A nanobody against the molybdopterin synthase sulfur carrier subunit

The target is the molybdopterin synthase sulfur carrier subunit from Hyphomicrobiales.

Target sequence: MKIIFFAKIREIIGKEEENIAFPENVRTVNDMLSFLKEYNKIYYNVFENYDFLIACDEELVDMDYNISKTKEIAIFPPVTGG

Starting nanobody, numbered sequentially along the chain: QVQLQESGGGLVQPGGSLRLSCAASGDISKFPMLGWYRQSPGKQRELVATIIIEPGKDHVYSVKGRFTISRENAKNAWYLQMNSLKPEDTGVYYCHALDDSMESSWGQGTQVTVSS

Structure prediction before any mutation:
């Protein structure tokens, strides 16, 4: 699974992308976020303290979206002030 | 400061199509992000499509299947093509840009109404 970070999320994480093989029990976006929070303390900080949006293979998705066939995930901040 | 103006909203029947346009008062070629949001009655404003712009590649993200975002740098404009419209697509649609100073600009909104 390739994860791409943009804008403020990229700046805080300190890299443009991450490649992770998720275990079988990671099935939804929400499962993925929980896994990433335990994987690295920087991810814990970002996903606990900043707002973000998620796209899977060019589709904007919610937390319940199933990622079992997803090839690429984008994580980026929402617009502030709007 | 860039100013944004939406056009193309209106009344359309279910199953119909609309094309929204956003015209910017200045050069958009270096903007990192362009987008379209909507606000339906009783709901929060939500992102429906965005282009995240990087050197040599546009990253396009949209809600499933029926909406397509595109841009024309030569006209300082971007577009939302909406197909197979449903009553739940009714709302006010706003264009958005994030400039190279990371400051947001918004249009005033255009009404889209999908009703028989």
């Amino acid at each position: 699974m390739k994860i791409i970070f943009f804008a403020k999320i990229r700046e805080i994480i300190g890299k443009e992308e991450e490649n992770i093989a998720f275990p079988e029990n990671v099935r939804t976006v929400n499962d993925m976020l929980s896994f990433l929070k335990e994987y690295n303390k920087i991810y814990y900080n970002v996903f606990e303290n900043y707002d973000f949006l998620i796209a899977c293979d060019e589709e904007l998705v919610d937390m319940d979206y199933n990622i079992s066939k997803t090839k690429e995930i984008a994580i980026f901040p929402p617009v502030t002030g709007g | 400061q860039v100013q944004l103006q939406e056009s193309g909203g209106g009344l359309v029947q279910p199953g119909g199509s609309l094309r929204l346009s956003c015209a910017a008062s200045g050069d958009i070629s270096k903007f990192p992000m362009l987008g379209w949001y909507r606000q339906s009655p009783g709901k929060q404003r939500e992102l429906v499509a965005t282009i995240i712009i990087e050197p040599g590649k546009d990253h396009v993200y949209s809600v499933k299947g029926r909406f397509t975002i595109s841009r024309e740098n030569a006209k300082n404009a971007w577009y939302l093509q909406m197909n197979s419209l449903k009553p739940e697509d009714t709302g006010v649609y706003y264009c958005h840009a994030l400039d190279d100073s990371m400051e947001s600009s918004w249009g005033q909104g255009t009404q889209v109404t999908v009703s028989s």

All structures and binding outcomes here are computational predictions, and none has been measured.

The change I52->L in the binder's CDR2 leaves predicted binding about the same. Leucine lies against the target's F6 and F76 just as isoleucine does, which suggests that these rings accept either shape of a similarly sized hydrophobic group. The starting design remains the reference, the best design so far and the basis for each new variant.

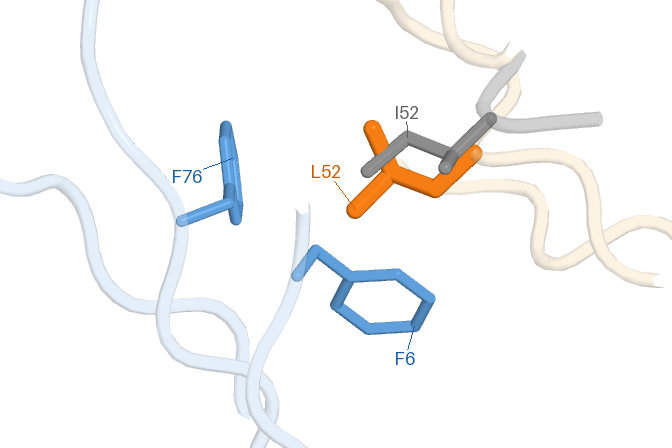
I52->L beside target F6 and F76, with the old side chain gray, the new one orange and target residues blue. Only one of the repeated predictions is pictured each time, with dashes for its possible hydrogen bonds; the description keeps to bonds found in a majority of the models.

T50->V/I52->K, both in CDR2, is predicted to weaken binding greatly. In the reference both positions touch the target's F76, but the variant cannot be placed reliably on the target. A charged lysine against aromatic rings is a plausible cause, although the valine's share is unknown.

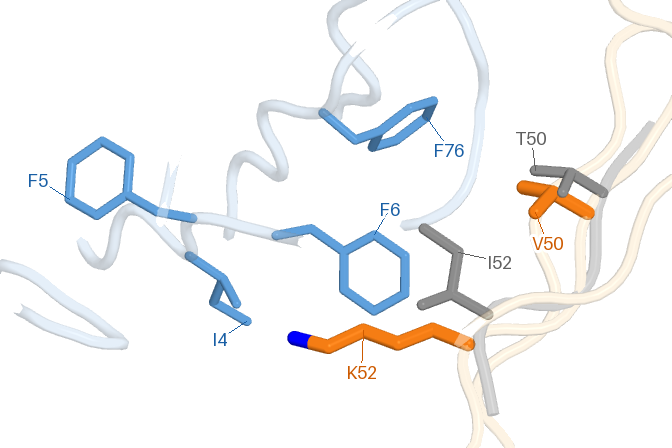
T50->V/I52->K with target I4, F5, F6 and F76.

With I52->V alone, predicted binding is weaker. Valine still reaches the target's F6 but loses F76, as does the binder's framework residue L47. A side chain just one carbon shorter seems too small to span both rings.

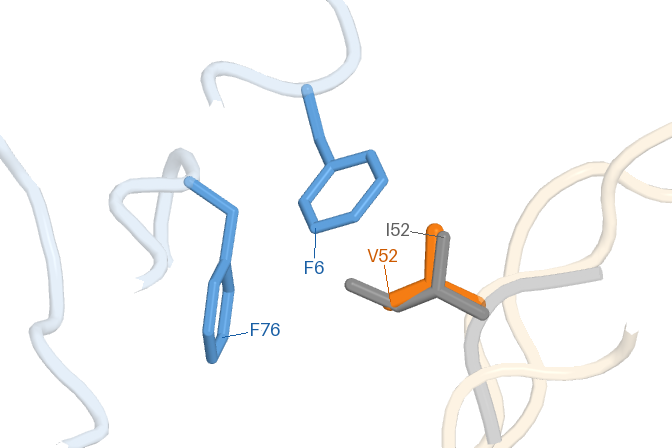
I52->V with target F6 and F76.

T50->S/I52->V ranks far lower than the reference. Valine again touches only the target's F6, and serine makes no lasting contact, so neither position covers F76. A new contact between binder M102 and target A7 does not compensate. The loss exceeds that of I52->V alone, suggesting that threonine's methyl group matters in this setting.

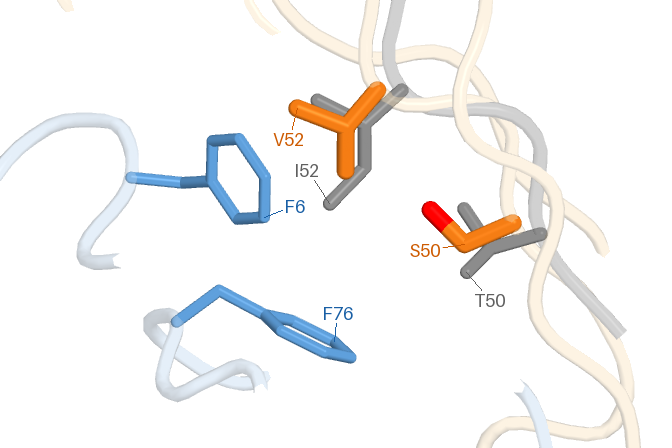
T50->S/I52->V with target F6 and F76.

T50->S/I52->F ranks about level with the reference. Serine only grazes the target's F76, but phenylalanine meets both F6 and F76, and its larger ring may make up for the smaller neighbor. Elsewhere, binder Y37 gains a hydrogen bond to the backbone of target P78, while binder E54 and W106 lose hydrophobic contacts. The reference stands.

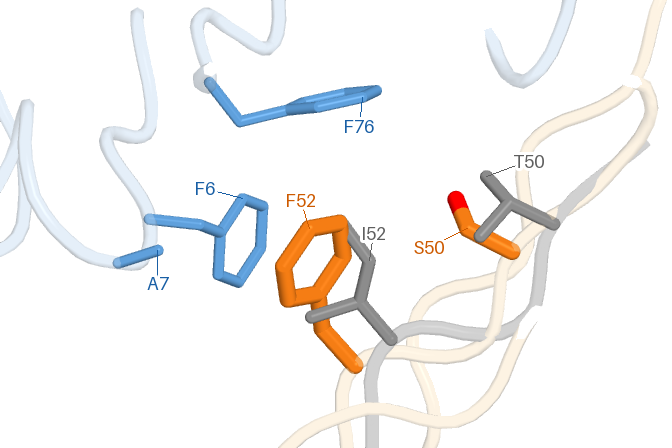
T50->S/I52->F with target F6, A7 and F76.

The CDR2 variant T50->K/E54->Q is far inferior by the score and yields no dependable model of the complex. It puts a long, charged side chain where threonine meets the target's F76, and removes the charge with which binder E54 forms a salt bridge to target R10. Either could be responsible.

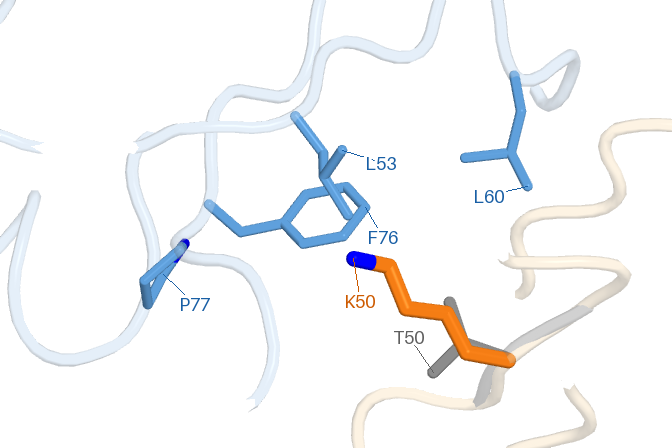
T50->K laid onto the reference pose, with target L53, L60, F76 and P77.

Predicted binding is much weaker for I52->T/H59->N, also in CDR2. Both original residues rest against the target's F6, and the variant's position on the target is uncertain. Two smaller, polar side chains probably cover this ring poorly, though their effects cannot be separated.

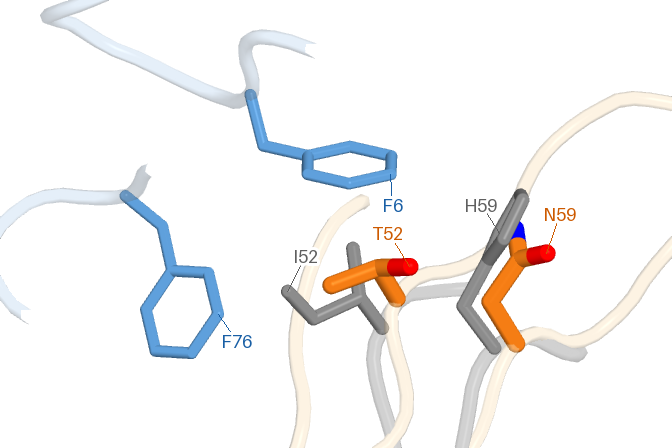
I52->T/H59->N with target F6 and F76.

S104->Y, in CDR3, makes little difference to predicted binding. Tyrosine settles against the target's V79, which serine only brushes. The added contact brings no clear benefit, and the change is not kept.

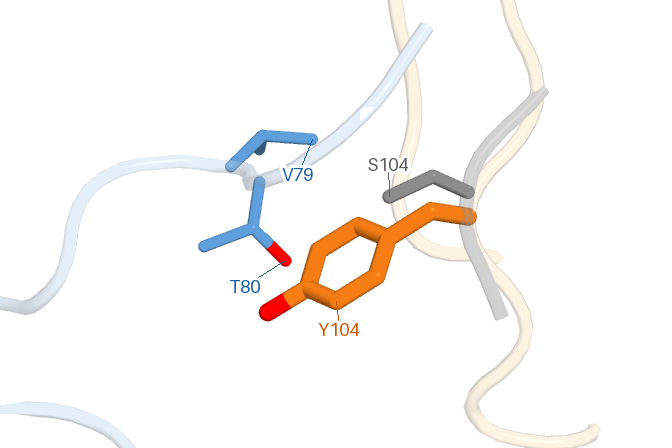
S104->Y with target V79 and T80.

I52->P/S104->I is predicted to weaken binding sharply, and no reliable complex emerges. Proline restricts the CDR2 backbone and lacks isoleucine's reach toward the target's F6 and F76. Since position 104 tolerates tyrosine, proline is the likelier cause, but neither change is tested alone.

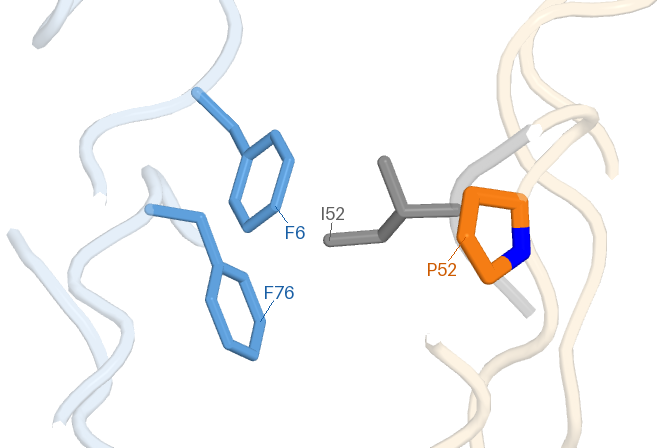
I52->P laid onto the reference pose, with target F6 and F76.

T50->F/H59->T ranks far lower, again without a trustworthy binding geometry. Phenylalanine may crowd the space that threonine occupies beside the target's F76, while the change at 59 removes a ring that lies against target F6.

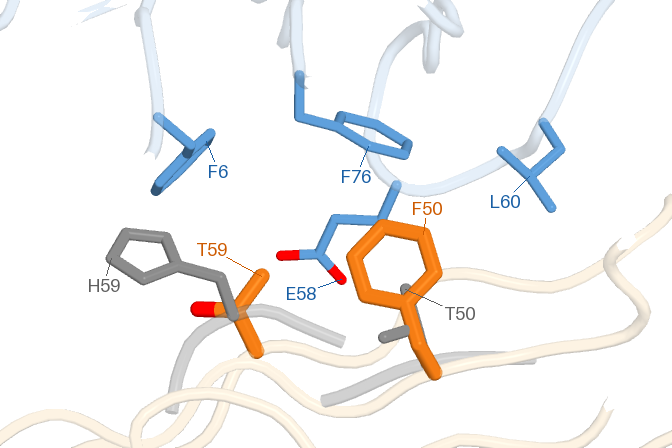
T50->F/H59->T with target F6, E58, L60 and F76.

E54->H/D99->S, spanning CDR2 and CDR3, gives much weaker predicted binding. Histidine keeps the contact with the target's F6 but trades the salt bridge to R10 for a hydrogen bond to target E16. Position 99 has no persistent target contact before or after. The lost charge pair is the visible explanation, although an indirect effect of D99->S is possible.

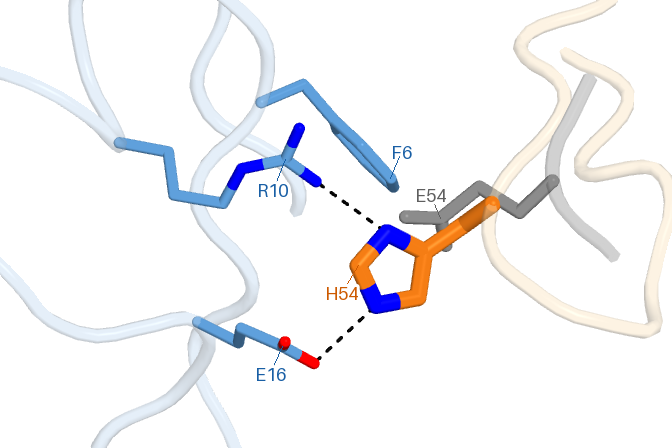
E54->H with target F6, R10 and E16.

I52->S is far inferior by the score, and its placement on the target is unresolved. This single change isolates the importance of position 52: a small hydroxyl side chain apparently cannot replace the hydrocarbon that covers the target's F6 and F76.

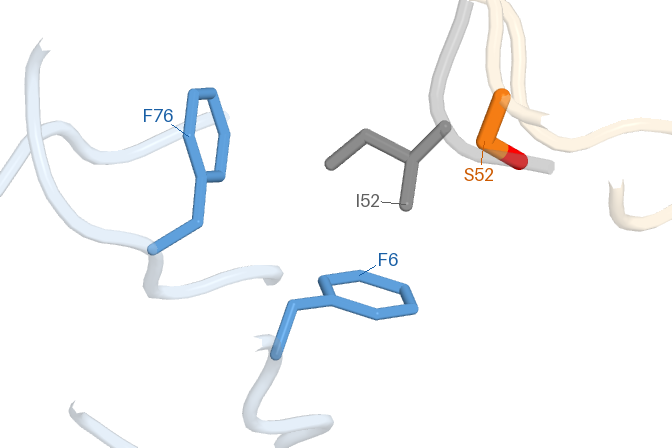
I52->S laid onto the reference pose, with target F6 and F76.

E54->D is predicted to weaken binding greatly and gives no convincing complex. Aspartate preserves the negative charge but is one methylene shorter. Glutamate's length may be what lets it lie along the target's F6 and still reach R10.

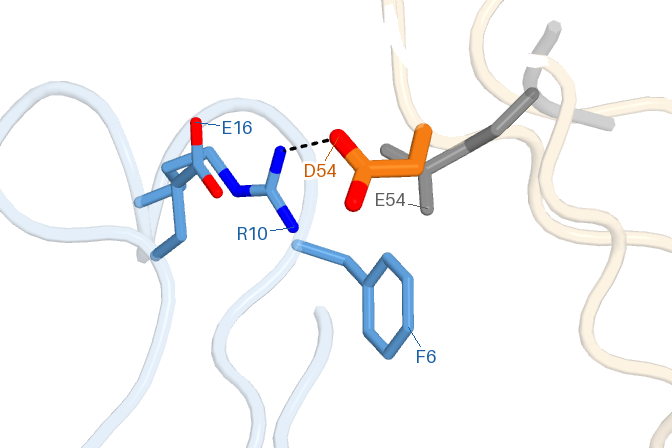
E54->D with target F6, R10 and E16.

M33->L/E54->S ranks lower than the reference. Position 33, in CDR1, has no stable target contact with either side chain. Serine at 54 loses the salt bridge to the target's R10 and scarcely meets F6, which probably accounts for the decline. The contacts do not explain why this variant suffers less than the one with aspartate.

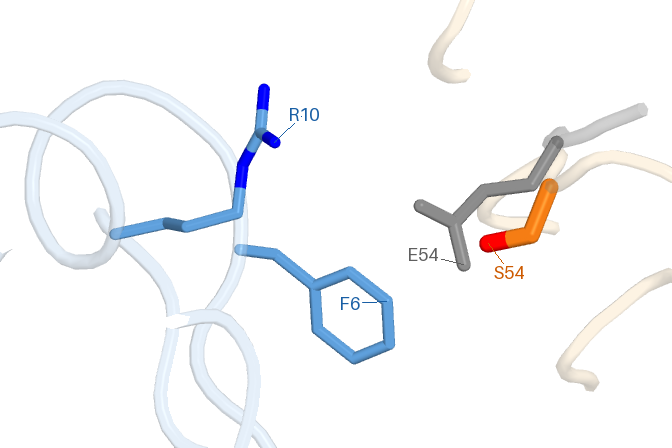
E54->S with target F6 and R10.

H96->F, in CDR3, is predicted to strengthen binding. Both rings contact the target's V79, but phenylalanine is wholly nonpolar and plausibly suits valine better. Binder M33 also comes against V79, and binder S104 gains a hydrogen bond to the backbone of target T80. This variant becomes the reference.

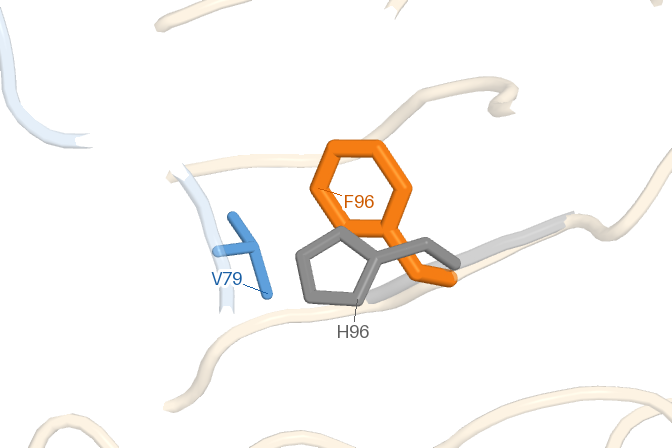
H96->F with target V79.

L98->Y/M102->E, both in CDR3, ranks higher than the new reference. Leucine only skims the target's V79, whereas tyrosine lies against A7, P77 and V79. Position 102 goes from a faint contact with target A7 to no consistent contact. Tyrosine's wider coverage is the likely source of the gain, though it is not isolated. The variant comes out ahead despite losing the M33 and S104 interactions just gained and bringing binder D100 near the like-charged target E11. Both changes join H96->F in the reference.

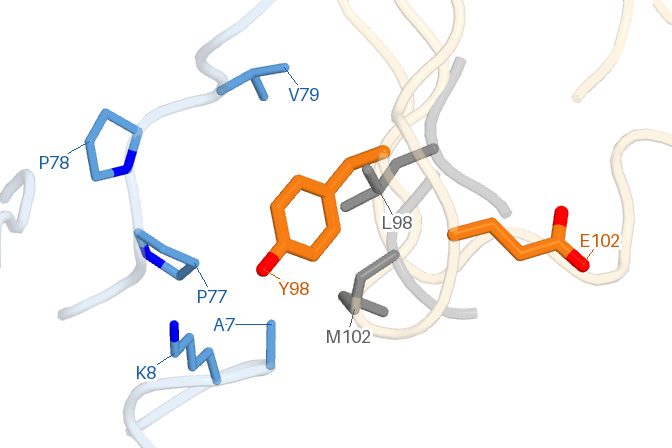
L98->Y/M102->E with target A7, K8, P77, P78 and V79.

I52->Y makes predicted binding much weaker. Tyrosine still touches the target's F6 and F76, but the surrounding contacts shift: binder E54 leaves F6, Y98 leaves A7, and M33 moves from F76 to V79, with a few gains elsewhere. Phenylalanine is tolerated here alongside S50 in the earlier background, so the difficulty may be the hydroxyl, or a large ring next to T50 and Y98.

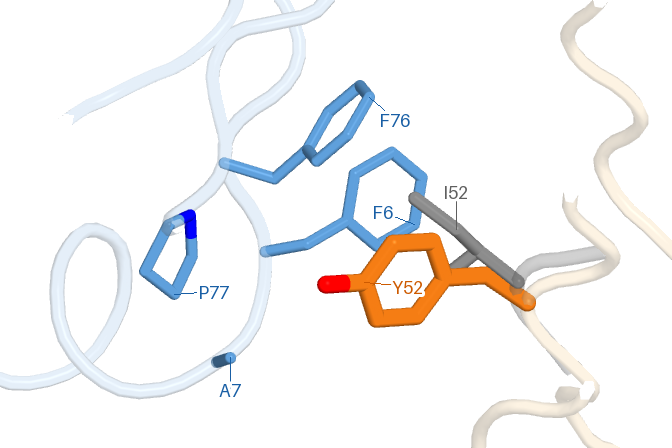
I52->Y with target F6, A7, F76 and P77.

E54->S, now on its own, is inferior by the score. Serine again gives up the salt bridge to the target's R10 and most of the contact with F6. With no other contact changing, the result supports a direct contribution from glutamate.

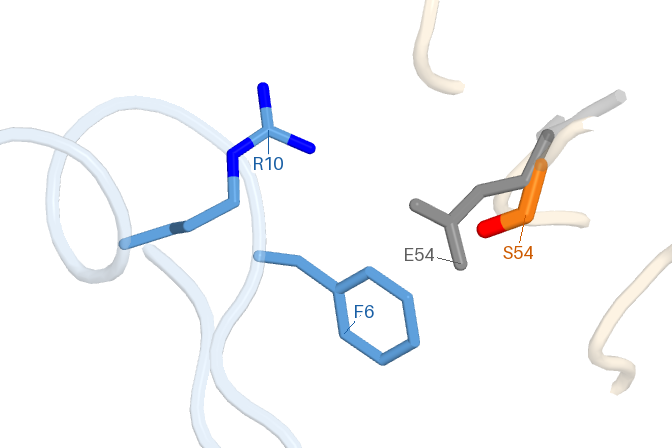
E54->S with target F6 and R10.

D100->M, in CDR3, leaves predicted binding essentially unchanged. Aspartate touches the target's A7 and K8 and forms a hydrogen bond to the K8 backbone, but sits near the negative E11. Methionine retains only the A7 contact. Relief of repulsion may offset the lost interactions, and the reference keeps D100.

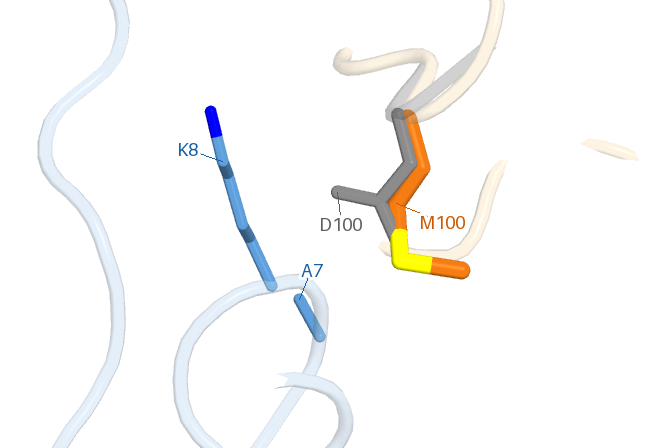
D100->M with target A7 and K8.

The best design overall carries H96->F/L98->Y/M102->E. It ranks far higher than the starting nanobody, and its interface is predicted with confidence.

Final sequence: QVQLQESGGGLVQPGGSLRLSCAASGDISKFPMLGWYRQSPGKQRELVATIIIEPGKDHVYSVKGRFTISRENAKNAWYLQMNSLKPEDTGVYYCFAYDDSEESSWGQGTQVTVSS

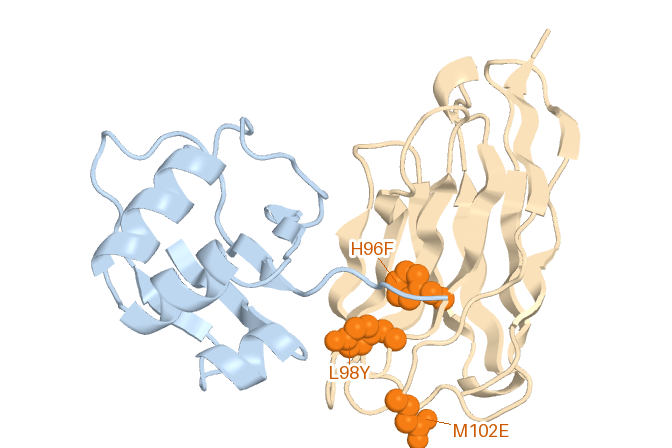
The final complex, with the target pale blue, the binder pale orange and side chains that differ from the start as orange spheres.

The predictions favor a binder that covers the target's F6 and F76 with closely fitted side chains. Binder position 52 does best with isoleucine or leucine, or with phenylalanine when paired with S50. Threonine is the safest choice at 50. Position 54 favors glutamate, which both touches target F6 and pairs with R10. H59 also rests on F6 and is worth retaining, although it is only ever changed together with another residue.

Around the target's V79, the predictions favor aromatic side chains in CDR3: phenylalanine at 96 and, in combination with E102, tyrosine at 98, which extends to target A7 and P77. Positions 100 and 104 appear more permissive. The binder's framework supplies much of the remaining modelled interface, untested by any change. Y37 and W106 flank target V79, L47 and Y61 meet the surface around target L60, and S62 pairs backbone to backbone with target E58 and L60.

The predictions argue against valine, serine or tyrosine at binder position 52, and against shortening or neutralizing E54. Lysine, threonine or proline at 52 and lysine or phenylalanine at 50 also look unfavorable, though that evidence comes only from paired changes.